Mutating a minibinder against an extensin-like C-terminal domain-containing protein

The target was an extensin-like C-terminal domain-containing protein: MKPWLCAAGVELRDAVTTWYPDRRTTSDGWLGDARHAARKSDHNPDSTGCVRAIDIDSRLDSSEGLSVYLADQIRICAKTDKRISYVIHNGMIASRILNFKWRKYSGFNKHTKHIHVSFTKAGDKDGRAFDIPLLGGKI

The starting binder had this sequence: MTFIEKMKEEKLEIEKNVKDIPKVRKLADSFIKKIKAFSSNSKKDYMNLARYTMIIVKRLYREKIDSKDKKERDKIIEDLKKLYSELKAKFDKL

All structures and binding effects described here came from computation, not experiment.

In trial 1, L12H+R62V was predicted to bind far more weakly than the starting design. R62, on binder helix 3, had rested against target Y69 and formed a salt bridge with target D72. The short, uncharged valine kept only the ring contact. Position 12, on helix 1, grazed target S62 with either side chain. Contacts also shifted elsewhere, with binder F91 leaving target W19 and G136, so the lost salt bridge need not have been the cause.

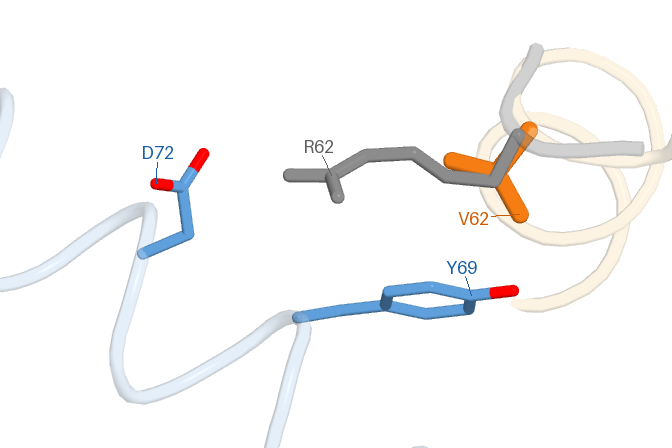
R62V is shown with the old side chain in gray, the new one in orange, and target Y69 and D72 in blue. Only one of the repeated predictions is pictured each time, with dashes for its possible hydrogen bonds; only those that persist from model to model count as bonds in the text.

Trial 2 introduced M47Q+K58M, both on helix 3, and predicted affinity rose. Glutamine preserved the contact with target W19 while its amide added a hydrogen bond to the backbone of target T18. M58 stayed against target Y69 and also reached L134, a hydrophobic pairing that plausibly suited methionine better than lysine. Either mutation could have supplied the gain, and both entered the parent sequence, the running best on which further trials were built.

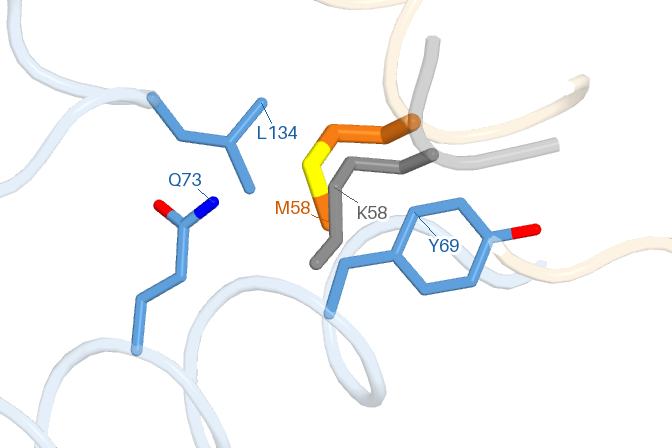
K58M is shown with target Y69, Q73 and L134.

Y84S+K88I, on helix 4, ranked far lower than the parent sequence in trial 3. Y84 had hydrogen-bonded to the target backbone at P133 and G137 and leaned on I139, whereas the small serine made no lasting contact. Isoleucine still touched target G136 but could not replace lysine's hydrogen bond to its backbone. Together the mutations probably loosened the hold on this target loop.

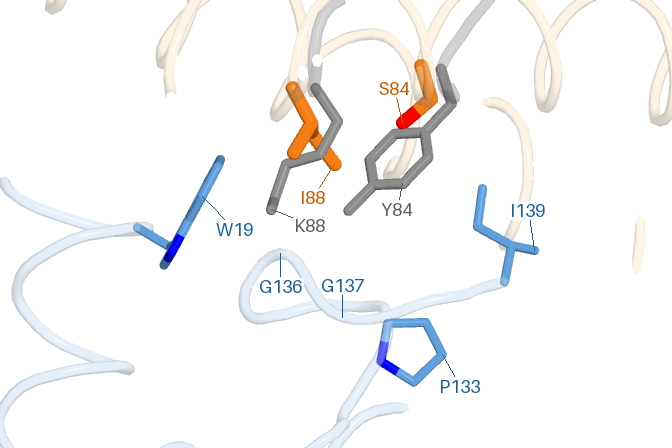
Y84S+K88I is shown with target W19, P133, G136, G137 and I139.

With E15R+Q47N in trial 4, predicted affinity fell sharply. E15, on helix 1, had hydrogen-bonded to target S63, and Q47 had engaged target T18 and W19. The variant could not be placed reliably on the target, so the charge reversal and asparagine's shorter reach remained only possible explanations.

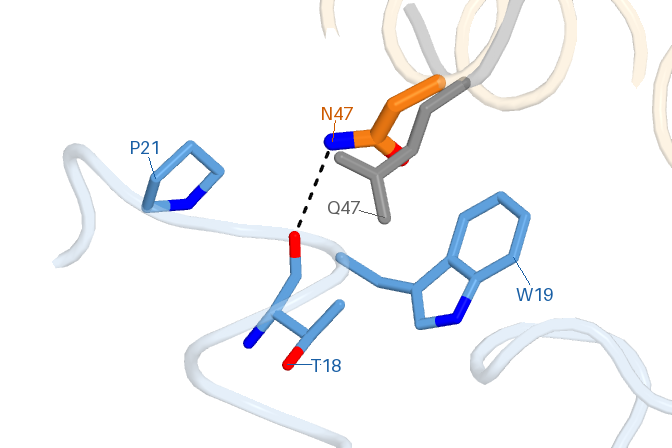
Q47N is shown with target T18, W19 and P21.

R51D+K88S left predicted affinity about level in trial 5, and the parent sequence was retained. R51, on helix 3, had lain against target W19 and Y20 and hydrogen-bonded to the W19 backbone. The variant docked differently: D51 touched target P133 and formed a salt bridge with K138, while position 88 exchanged target G136 for hydrogen bonds to D72 and R75. The tie therefore did not show that the original arrangement tolerated these mutations.

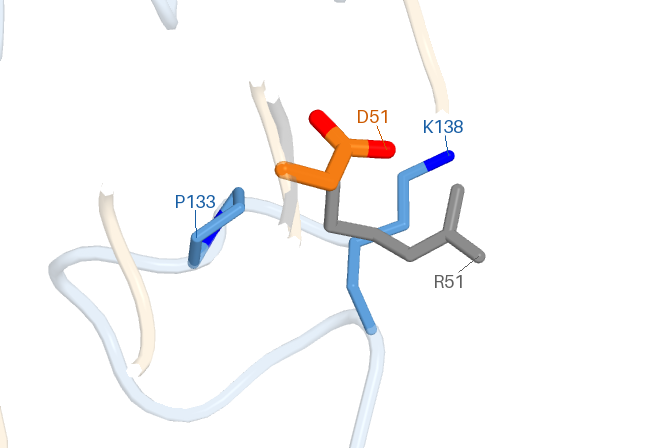
R51D is shown with target P133 and K138, with the old binder overlaid on the new pose.

Trial 6, K11Y+R59Y, was predicted to bind more weakly. On helix 1, tyrosine replaced K11's salt bridge to target D61 and hydrogen bond to S63 with a hydrogen bond to D61. On helix 3, Y59 kept arginine's bond to the target E64 backbone but settled against L66, giving up both packing and hydrogen bonding with Y69. Rigid rings may have fitted these sites less well than flexible side chains.

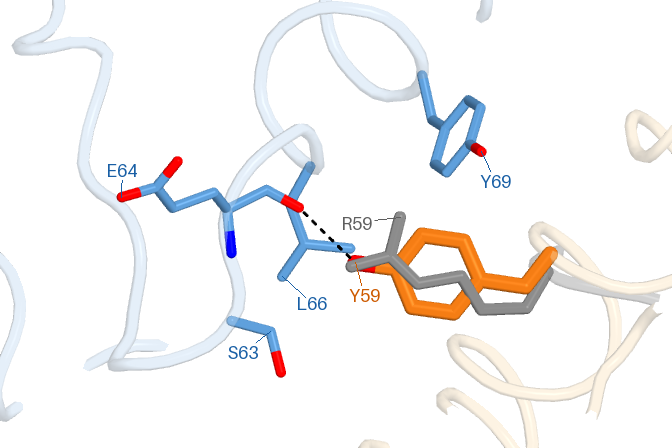
R59Y is shown with target S63, E64, L66 and Y69.

In trial 7, the charge reversals E15K+R51E ranked far lower. They replaced side chains that had bonded to target S63 and W19, and no dependable bound structure emerged. Repulsion between binder E51 and target D61 was conceivable, but there were no reliable new contacts to confirm it.

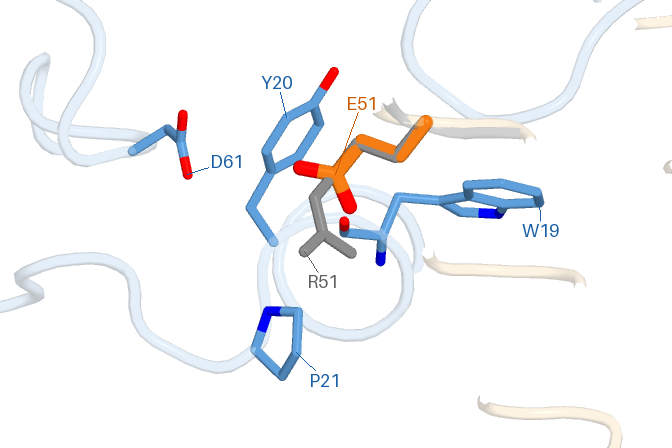
R51E is shown with target W19, Y20, P21 and D61, with the variant overlaid on the earlier design's pose.

R62E+F91Y raised predicted affinity in trial 8, and both mutations joined the parent sequence. Position 62 touched target Y69 before and after, as position 91 on helix 4 did target W19, so the contacts did not explain the gain. R62 had already lost its salt bridge to target D72 in the preceding parent sequence, so glutamate had no such bridge to break.

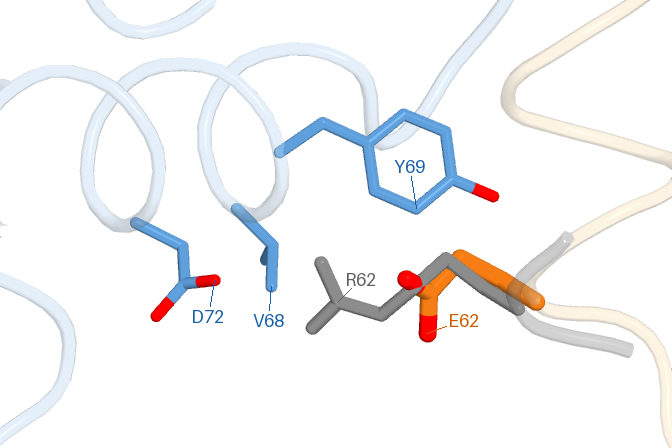
R62E is shown with target V68, Y69 and D72.

Trial 9 made the mutations I55L+K88R, and predicted affinity fell steeply. Leucine, on helix 3, still met target L66, and arginine retained lysine's contacts with target W19 and G136. Binder K11 lost its hydrogen bond to target S63, while binder Y84 gained one to the target G136 backbone. These modest shifts left the size of the drop unexplained.

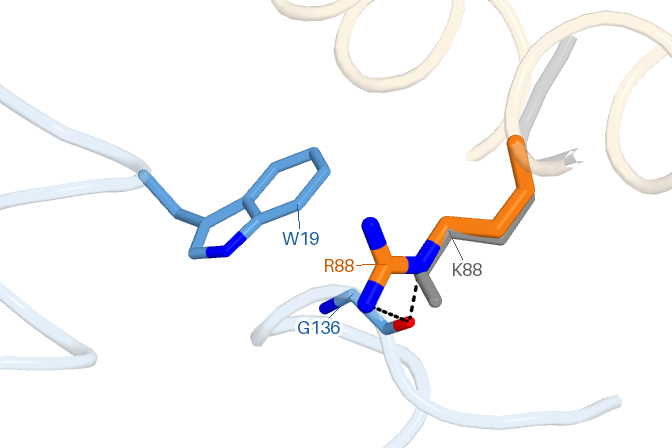
K88R is shown with target W19 and G136.

E62K+Y91I ranked lower in trial 10. Lysine maintained the contact with target Y69, but isoleucine only brushed target W19, where tyrosine had packed. Binder K88 also lost W19, and binder Q47 lost both its packing and its hydrogen bond with target T18. An aromatic ring at position 91 may have helped seat this end of the interface.

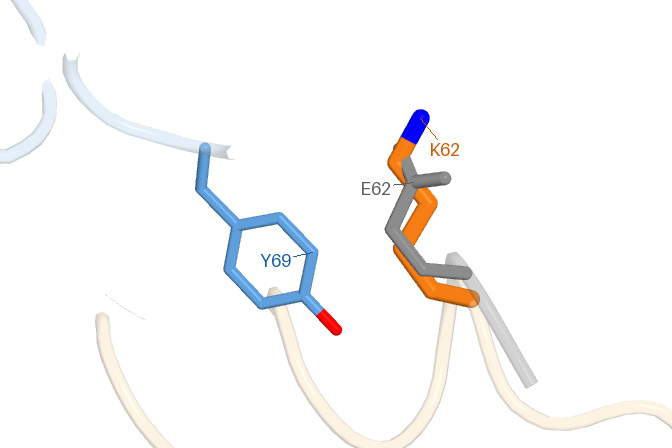
E62K is shown with target Y69.

In trial 11, R51L+Y91R was predicted to bind much more weakly. Leucine kept target Y20 but lost the packing and backbone hydrogen bond at W19, and R91 only skimmed target T18 and W19. Binder K88 also parted from W19, and binder E15 from target S63. Poorer coverage of the target tryptophan's large ring was a likely cause.

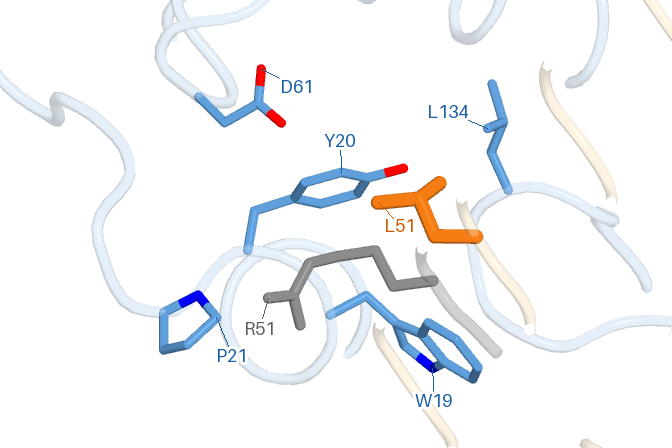
R51L is shown with target W19, Y20, P21, D61 and L134.

Q47E+E62L, in trial 12, ranked far lower. The parent residues had contacted target T18, W19 and Y69, but the variant's placement was too uncertain to interpret. Charged glutamate could not donate a hydrogen bond as glutamine could, which may have mattered at the T18 backbone, although its effect was not separated from leucine's.

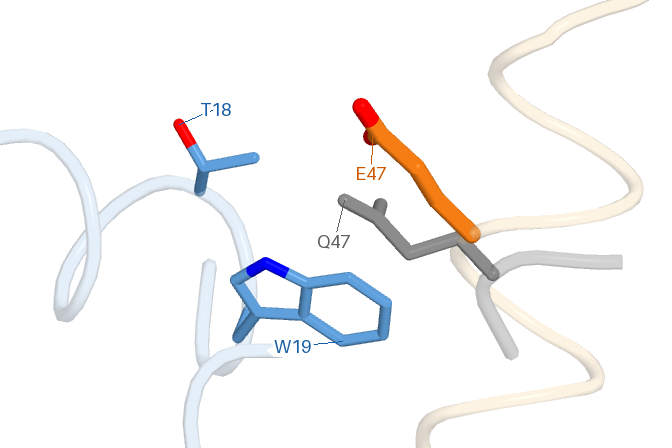
Q47E is shown with target T18 and W19.

Trial 13 combined A50P+Y84K, and predicted affinity dropped heavily. A50 had sat against target W19, and Y84 had held the target loop from P133 to I139. No trustworthy complex was obtained. Proline may have distorted helix 3, and lysine lacked the ring and hydroxyl that tyrosine had presented to the loop.

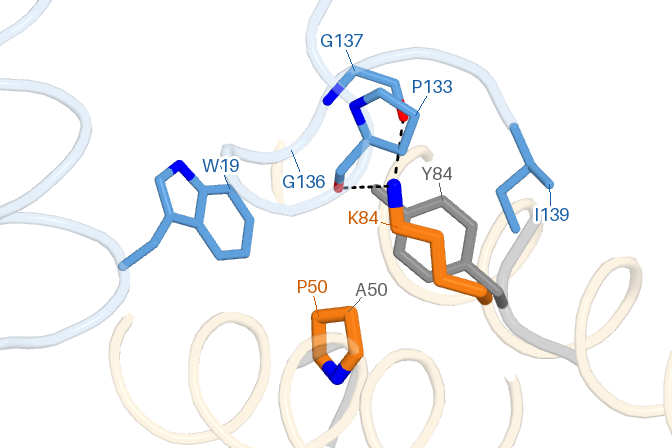
A50P+Y84K is shown with target W19, P133, G136, G137 and I139.

In trial 14, K11Q+P22K was predicted to bind more tightly and became the parent sequence. Glutamine kept the hydrogen bond to target S63, while position 22, on helix 2, had no persistent target contact in either form. Elsewhere, binder K8 gained a salt bridge to target D61, binder V57 reached target I139, and binder M58 reached target Q73. The benefit may thus have been indirect, through a small adjustment of the helices.

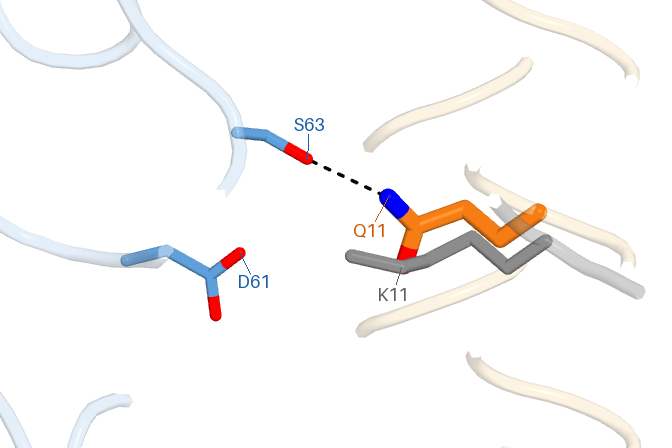
K11Q is shown with target D61 and S63.

With Q47L+Y84F in trial 15, predicted affinity fell. L47 still lay against target T18 and W19, and F84 against target G136 and I139, but both positions lost their hydrogen bonds to the target backbone. Binder M58 also left target Q73, and binder Y91 left target W19. Similar bulk without the polar groups was apparently not enough.

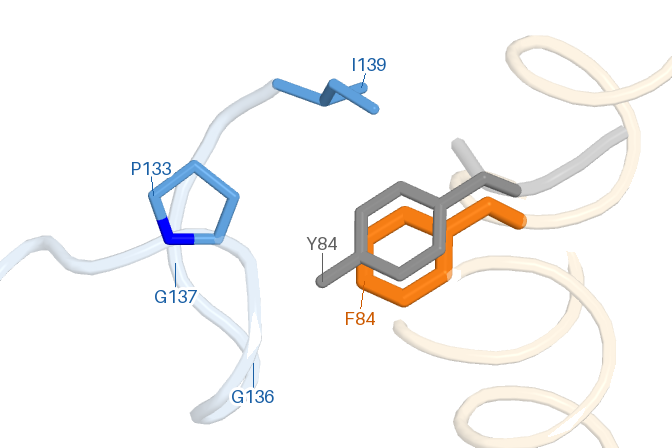
Y84F is shown with target P133, G136, G137 and I139.

Trial 16, I55W+V57L on helix 3, ranked much lower. Tryptophan extended beyond target L66 to D61 and S63, while binder Q11 and E15 lost their hydrogen bonds to S63, suggesting that the ring crowded them out. L57 scarcely reached target I139, where valine had packed, and binder Q47 lost its packing against target T18.

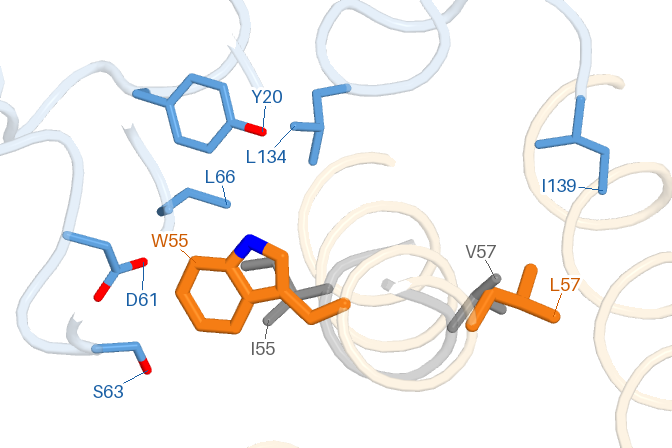
I55W+V57L is shown with target Y20, D61, S63, L66, L134 and I139.

The best design came from trial 14 and carried K11Q+P22K+M47Q+K58M+R62E+F91Y. It ranked far higher than the start, with a confidently predicted interface: MTFIEKMKEEQLEIEKNVKDIKKVRKLADSFIKKIKAFSSNSKKDYQNLARYTMIIVMRLYEEKIDSKDKKERDKIIEDLKKLYSELKAKYDKL

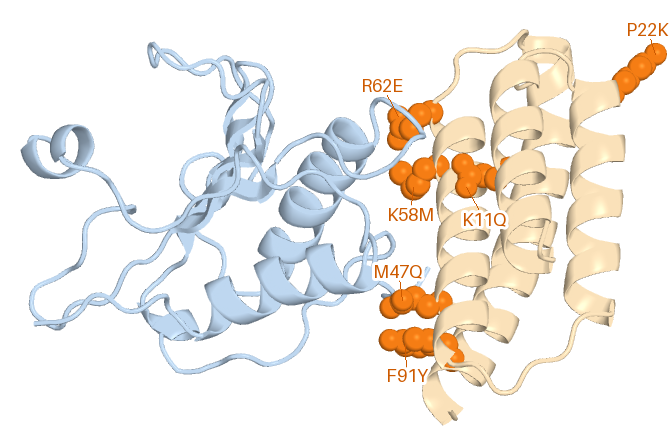
The final complex is shown with the target in pale blue, the binder in pale orange, and side chains that differ from the start as orange spheres.

Overall, the predictions favored a binder that covered the target's hydrophobic side chains while hydrogen-bonding to the backbone beside them, though paired mutations left each individual preference an inference. Around target T18, W19 and Y20, this meant long hydrogen-bond donors at binder Q47 and R51 and an aromatic ring at 91. The target loop from P133 to I139 was best served by binder Y84 and K88, with hydrophobic support from M54, V57 and M58. Binder I55 covered target L66, binder M58, R59 and E62 met target Y69, and the polar binder residues K8, Q11 and E15 engaged target D61 and S63.

The predictions disfavored variants that removed the hydrogen-bonding groups at binder 47 and 84, shortened or charged Q47, put a positive charge at 15, removed the ring at 91, enlarged 55, or placed proline in helix 3. Even the conservative I55L+K88R was predicted to bind far more weakly, so similar chemistry did not guarantee a safe mutation.